Target, a CopG-like ribbon-helix-helix domain-containing protein from Bacteria candidate phyla: MPKNVTLQLPEELYEHLKQAAAALQQPVETVLVQVVQAGLPPAVEDLPPEQRDDFEIMARLSDCELWKIAHSSLSKAKQRQLSSLLNKNQLGNLTESEHRKLESLRQEVSLITLRKAHAYALLKWRNQRIPTLDELCQE

Starting nanobody, numbered sequentially along the chain: QVQLQESGGGLVQAGGSLRLSCAVSGITVSKAITYWYRQAPGKQRELVAIILESGETLYADSAKGRFTISRDNTKNTVYLQMDNLKPEDTAVYYCNALYEREFYWGQGTQVTVSS

Predicted structure:
């Protein structure tokens, strides 16, 4: 059900909103809702339930912690293992055991990739840009 | 060289408790973000709990009030205390650490909760 909210906007902000609404040929109220939606953190409603908690918790992390996640990767040892298995797969030389291991590593990469993308989106949303490590992790 | 080794899993009746351990070598656990994930058959891995470098803890909704993550820096070990276990908690539990921008995973430990 829709909820009514009453708020006071600074005059300059309201005039800016009116100009944007005129340019888009939409009511001010419609543009306001669109701006609020765009300003919310990235939505997680379409994710499998198993991943929603991870992403919701990620939204509560500090920018420093998000930066570390955004720049994370598989360990070097597992990267080498993945590269070796991919090469063997291309040559048709995988055993069944090696095929299972490759699938496991692909799932790990997919999870890392998804988490990195979400952390980048949160950092951009919070800061209007991606901050550097030096800006965030001032010990 | 880096190794995460989970232990403490097993079979337990509903309402019971288990304590999982993640013994870490090759990295310093107090300088890592450490996670517990779990994976039930046919499902993807899902987050259970996080302990931050600062020691602050965060929990998935399914774990709040029942599970406690903790860390012993002198033993370089992370724990997951699981109380009031339910059959839906049955899964392989994985320790995961983010250290200096690399993720490390353990092999997992099986937890089975019978009704």
């Amino acid at each position: 059900m829709p909820k009514n909210v009453t708020l006071q906007l600074p005059e300059e902000l309201y005039e800016h909103l009116k100009q944007a609404a005129a340019a888009l040929q939409q009511p001010v109220e419609t543009v306001l809702v669109q701006v609020v939606q765009a300003g919310l953190p990235p939505a997680v409603e379409d994710l499998p339930p198993e991943q929603r908690d991870d992403f919701e918790i990620m939204a509560r992390l500090s920018d420093c912690e998000l930066w570390k996640i955004a720049h994370s990767s598989l360990s070097k040892a597992k990267q080498r293992q993945l590269s070796s298995l991919l090469n063997k797969n291309q040559l048709g030389n995988l055993t069944e055991s090696e095929h299972r291991k490759l699938e496991s590593l692909r799932q790990e990469v997919s999870l890392i990739t998804l988490r990195k993308a979400h952390a980048y989106a949160l950092l951009k949303w919070r800061n209007q840009r991606i901050p550097t490590l030096d800006e965030l992790c001032q010990e | 060289q880096v190794q995460l080794q989970e232990s403490g899993g097993g079979l337990v009746q509903a309402g019971g408790s288990l304590r999982l351990s993640c013994a870490v070598s090759g990295i310093t656990v107090s300088k890592a973000i450490t996670y517990w994930y779990r994976q039930a058959p046919g499902k993807q891995r899902e987050l259970v709990a996080i302990i931050l470098e600062s020691g602050e803890t965060l929990y998935a909704d399914s774990a709040k009030g029942r599970f406690t993550i903790s860390r012993d820096n002198t033993k370089n070990t992370v724990y997951l205390q699981m109380d009031n276990l339910k059959p839906e908690d049955t899964a392989v539990y994985y320790c995961n650490a983010l250290y200096e921008r690399e993720f490390y995973w353990g092999q997992g430990t099986q937890v089975t909760v019978s009704s």

All structures and outcomes below came from computational prediction, and none was measured experimentally.

## Variant 1: L98W/F103Q

Two CDR3 residues of the starting nanobody were replaced in L98W/F103Q. Their original contacts were unknown, because the starting design could not be placed reliably on the target. The pair was computed to be unfavorable, and the starting design remained the reference. The variant also lacked a reliable binding mode, so contacts offered no explanation.

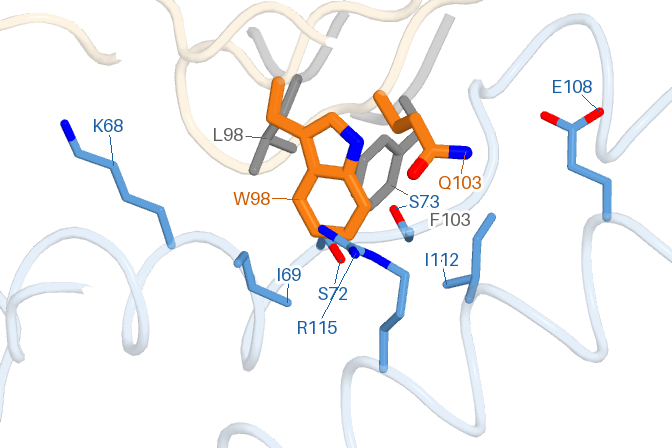
L98W/F103Q with target K68, I69, S72, S73, E108, I112 and R115; old side chains are gray, new ones orange and target residues blue. Dashes in these pictures mark polar contacts in a single prediction; some don't hold up in repeat predictions, and the text doesn't count them.

## Variant 2: Y104L

Y104L exchanged an aromatic CDR3 residue, whose partners were undefined, for a smaller aliphatic one. Predicted affinity was essentially unchanged, and the mutation was not kept. Placement on the target remained uncertain.

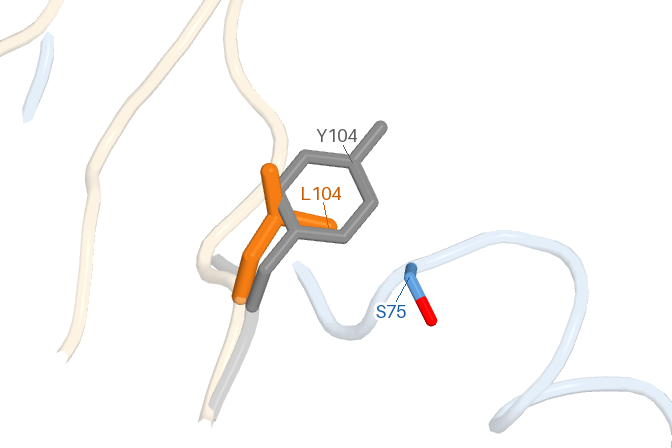
Y104L with target S75.

## Variant 3: I50F/L98W

I50F/L98W enlarged two hydrophobic residues, in CDR2 and CDR3 respectively, neither of which had assignable contacts. The combination was expected to reduce affinity and was set aside. No dependable complex emerged. Both unfavorable variants so far contained L98W, although neither tested it alone.

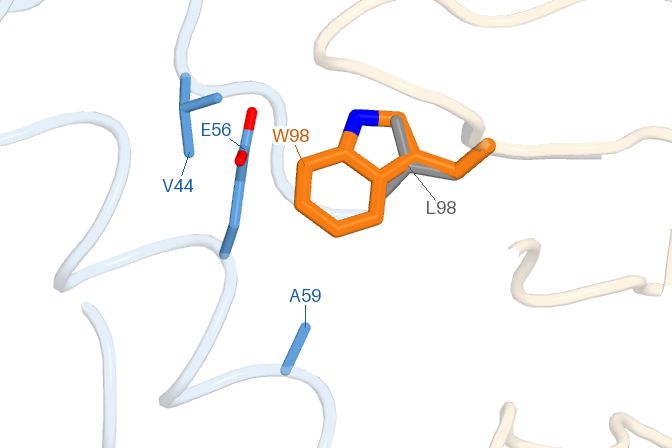
L98W with target V44, E56 and A59, the earlier binder superimposed on the variant's pose.

## Variant 4: F103Q

F103Q alone replaced the CDR3 phenylalanine, still without defined contacts, with a polar amide. This mutation was computed to be favorable, and the variant became the reference.

The nanobody now adopted a defined binding mode. Its Q103 hydrogen-bonded to target S72 and R115, packed against S72 and I112, and formed main-chain hydrogen bonds with the backbone of S73 and S75. The amide probably satisfied polar groups that a phenyl ring could not. In hindsight, L98W appeared to be the liability in variant 1.

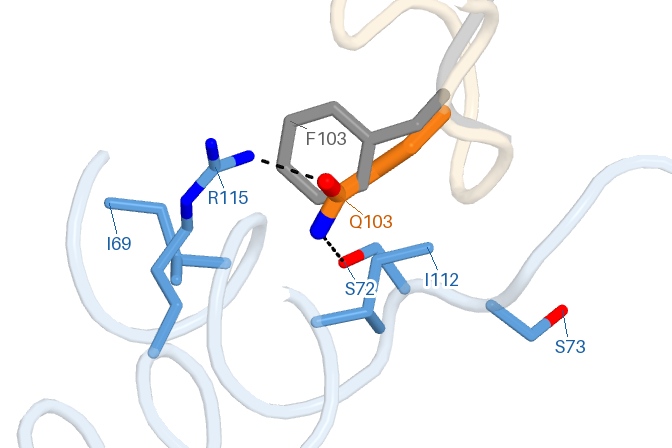
F103Q with target I69, S72, S73, I112 and R115.

## Variant 5: I33E/Q103L

I33E/Q103L altered CDR1 residue I33, which rested against target E65, and Q103, the hydrogen-bonding partner of target S72 and R115. A large reduction in affinity was expected, and the reference was retained.

The binding mode became uncertain again. Leucine could not supply the amide's hydrogen bonds, and the new glutamate may have been repelled by target E65, but the two effects were not separated.

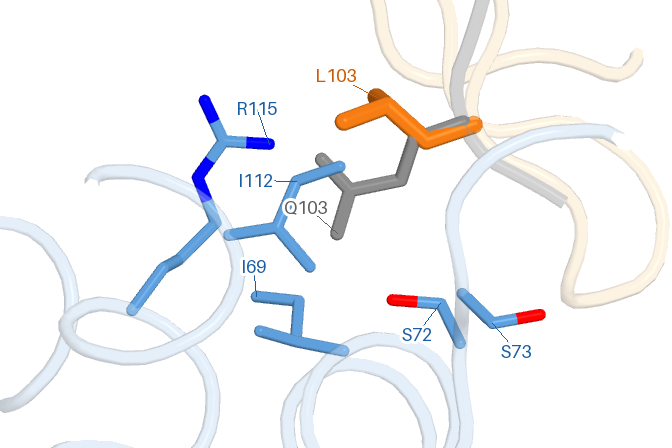
Q103L with target I69, S72, S73, I112 and R115, the variant superimposed on the reference pose.

## Variant 6: N96H

N96H substituted a CDR3 asparagine that hydrogen-bonded to target R115. The change was computed to be neutral and was not carried forward. H96 only grazed R115, while binder Y37 gained packing against target D54 and binder Q44 gained a hydrogen bond to target Q51. These framework contacts may have offset the lost bond.

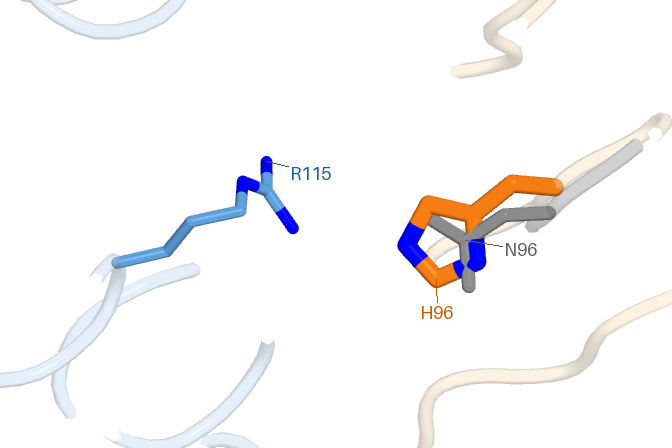
N96H with target R115.

## Variant 7: Q103R

Q103R placed a longer, positively charged side chain where glutamine had bridged target S72 and R115. It was computed to be strongly unfavorable and was discarded. The nanobody could no longer be positioned with confidence. Arginine probably suffered from crowding and repulsion near R115, from which its side chain could not accept a hydrogen bond.

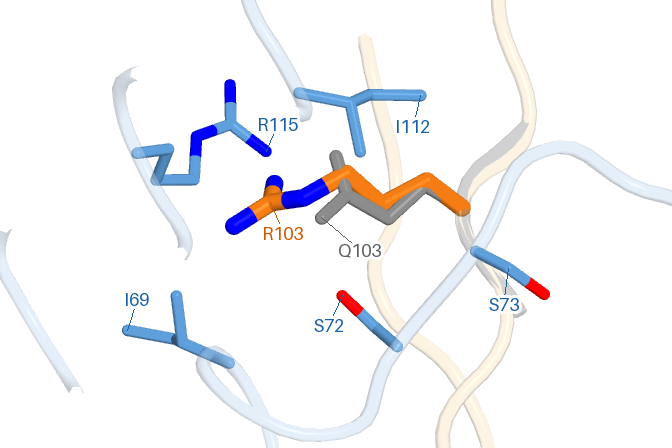
Q103R with target I69, S72, S73, I112 and R115, the variant superimposed on the reference pose.

## Variant 8: Y59W

Y59W enlarged a CDR2 aromatic residue that made marginal contact with target I57. The mutation was expected to reduce affinity, leaving the reference in place. W59 reached I57 no better than tyrosine had, and the contacts did not explain the loss.

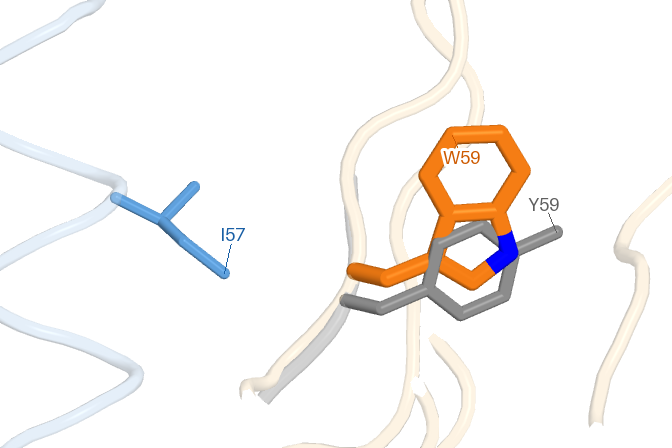
Y59W with target I57.

## Variant 9: R101M

R101M removed the charge from a CDR3 residue that lay against target W67 and shared a backbone hydrogen bond with target S73. No appreciable change in affinity was predicted, and arginine was retained. Methionine preserved both interactions, suggesting that the positive charge contributed little here.

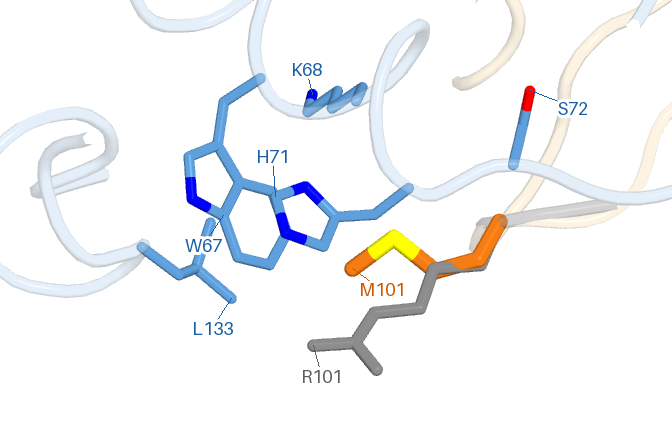
R101M with target W67, K68, H71, S72 and L133.

## Variant 10: E53A/Y59H

E53A/Y59H changed two CDR2 residues: E53 formed a salt bridge with target K68, and Y59 brushed target I57. Together the mutations were computed to be neutral, and neither was kept.

A53 had no persistent partner, H59 remained at the edge of I57, and binder I50 lost its packing against I57. The salt bridge thus appeared dispensable, although compensation by Y59H could not be excluded.

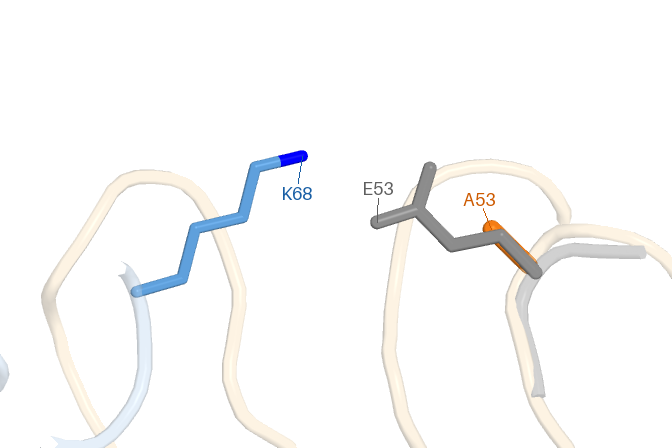
E53A with target K68.

## Variant 11: R101Y

R101Y introduced an aromatic ring where arginine contacted target W67 and the backbone of target S73. The mutation was expected to enhance affinity, and F103Q/R101Y became the reference.

Y101 kept the backbone bond and packed against target K68 and H71 as well as W67. Elsewhere, binder R45 gained a hydrogen bond to target S104, and binder I50 lost its packing against target I57. Since methionine had been neutral, the gain probably reflected the ring's broader contact surface more than the removal of charge.

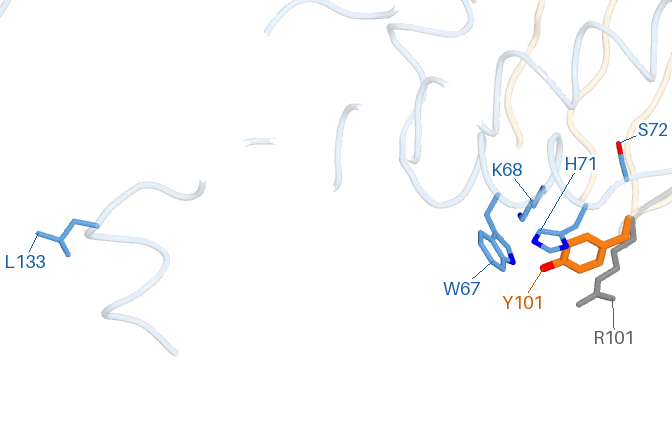
R101Y with target W67, K68, H71, S72 and L133.

## Variant 12: E56R/Y104D

E56R/Y104D reversed the charge of binder E56, a CDR2 residue without a stable target contact, and replaced the CDR3 tyrosine resting on target S75. The pair was computed to be favorable, and both mutations entered the reference.

R56 hydrogen-bonded to the backbone of target R60, D104 hydrogen-bonded to S75, and binder W105 gained a backbone hydrogen bond to target K78. Aspartate may also have suited the positive charge of that lysine. Either mutation, or both, could have produced the gain.

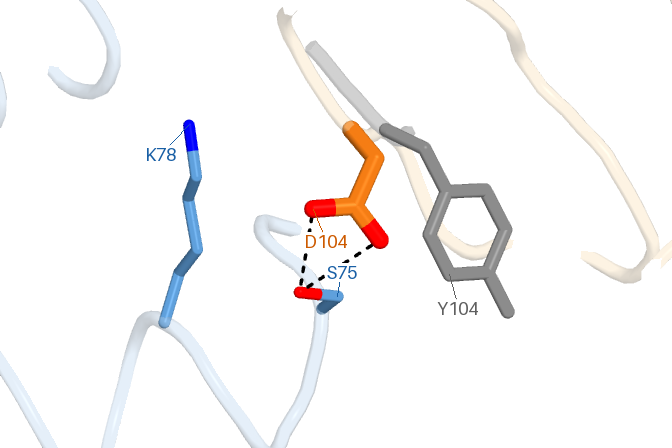
Y104D with target S75 and K78.

## Variant 13: T34V/I50L

T34V/I50L modified CDR1 residue T34, which had no lasting target contact, and CDR2 residue I50, which only skimmed target I57. Predicted affinity stayed about level, and the reference was unchanged. V34 likewise found no steady partner. L50 packed against I57, but this added contact brought no evident net benefit.

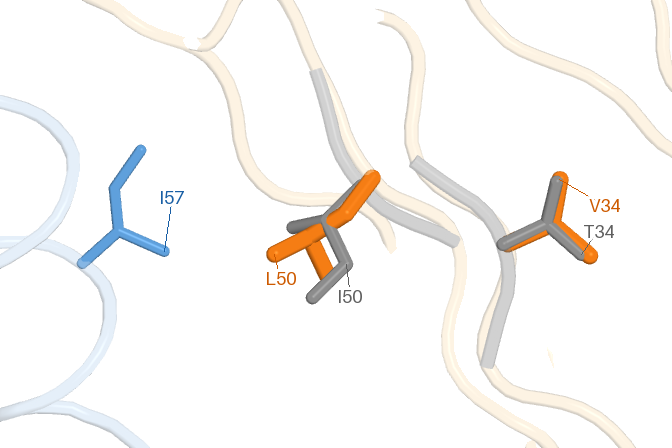
T34V/I50L with target I57.

## Variant 14: L98P

L98P replaced the CDR3 leucine that nestled against target K68, I69 and S72. This mutation was expected to reduce affinity sharply and was rejected.

P98 made no sustained contact, and three hydrogen bonds disappeared: binder R56 to the target R60 backbone, binder Q103 to target R115, and binder D104 to target S75. Proline probably both removed hydrophobic packing and distorted the loop. With the earlier tryptophan variants, this suggested a site that suited leucine's size and shape.

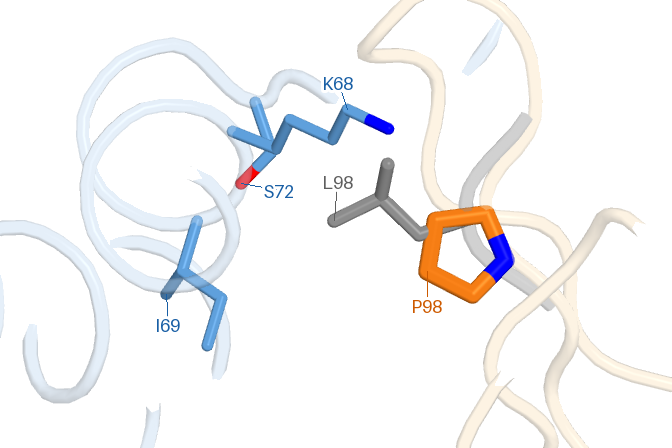
L98P with target K68, I69 and S72.

## Variant 15: Q103E

Q103E converted the amide that hydrogen-bonded to target S72 and R115 into a similarly shaped carboxylate. The computed effect was negligible, and glutamine was kept.

E103 preserved the contacts with target S72, I112, S73 and S75 and engaged R115 through a salt bridge. Packing was lost between binder E46 and target E50, and between binder L98 and target K68. Glutamine and glutamate probably both fitted because they offered an acceptor oxygen at the same reach.

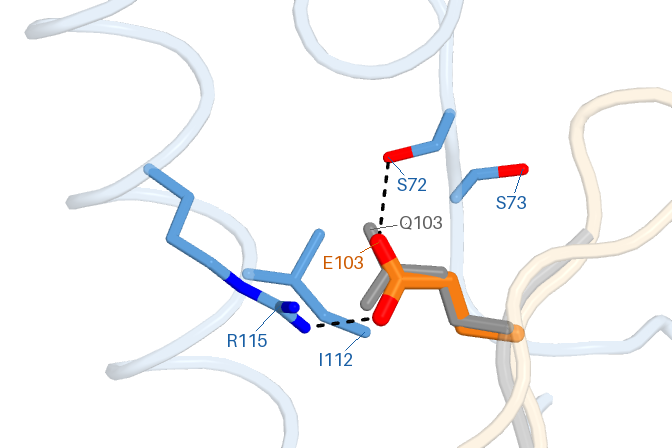
Q103E with target S72, S73, I112 and R115.

## Variant 16: I50L

I50L on its own shifted the branch point of a side chain in slight contact with target I57. It was computed to be neutral and was not adopted. L50 touched I57 only lightly this time, so the closer packing in variant 13 was not a consistent feature of leucine.

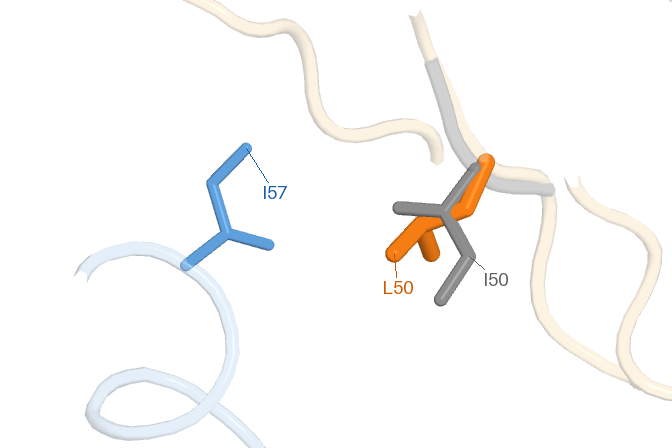
I50L with target I57.

## Variant 17: E102S

E102S shortened a CDR3 glutamate that leaned on target S75. Affinity was expected to remain similar, and the reference stood. S102 made only glancing contacts with target S73, L74 and S75, implying that neither the length nor the charge of glutamate mattered much.

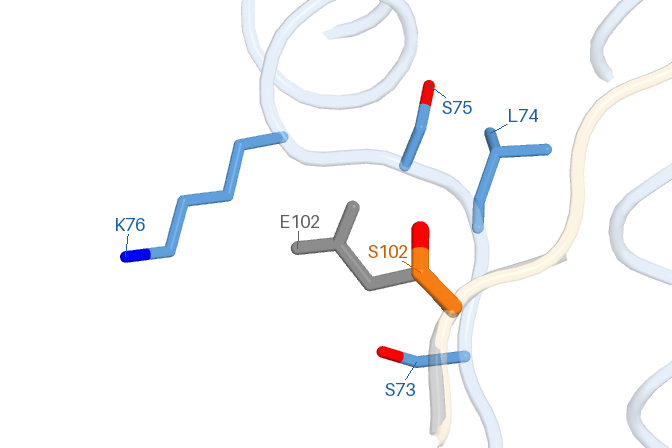
E102S with target S73, L74, S75 and K76.

## Final design and target preferences

The best design was variant 12, which carried E56R/R101Y/F103Q/Y104D. It was computed to be far more favorable than the starting nanobody, and its interface was predicted with moderate confidence.

Final nanobody: QVQLQESGGGLVQAGGSLRLSCAVSGITVSKAITYWYRQAPGKQRELVAIILESGRTLYADSAKGRFTISRDNTKNTVYLQMDNLKPEDTAVYYCNALYEYEQDWGQGTQVTVSS

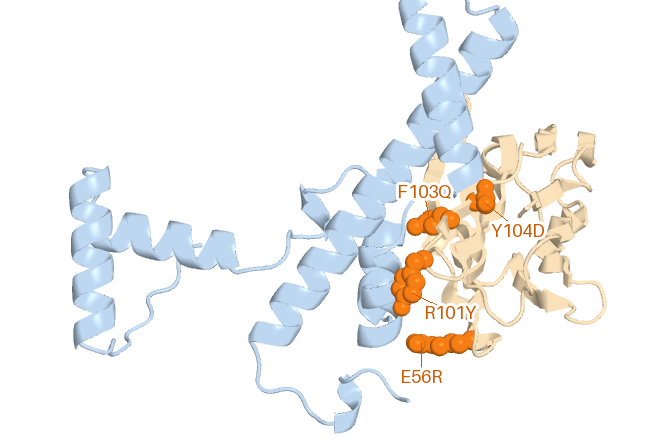
The final complex, with the target pale blue, the binder pale orange and the side chains that differ from the start as orange spheres.

The predictions favored a CDR3 that paired with the backbone of the target loop at S73 and S75 and placed a hydrogen-bond acceptor beside target R115. Binder position 103 was best served by glutamine or glutamate, position 98 by leucine against target K68, I69 and S72, and position 101 by a tyrosine ring against target W67, K68 and H71. Binder R56 and D104 added hydrogen bonds and were supported only as a pair.

Around this core, binder Y35, Y37 and N96 also contacted target R115, binder L47 and L58 covered target I57, and binder W105 packed against target E108 and L111. Of these, only N96 was varied. Binder positions 96 and 102 tolerated the substitutions tried, as did position 50 with leucine, and an added contact or salt bridge did not by itself ensure higher predicted affinity.

The predictions argued against phenylalanine or arginine at binder position 103, the I33E/Q103L combination, proline and probably tryptophan at 98, and tryptophan at 59.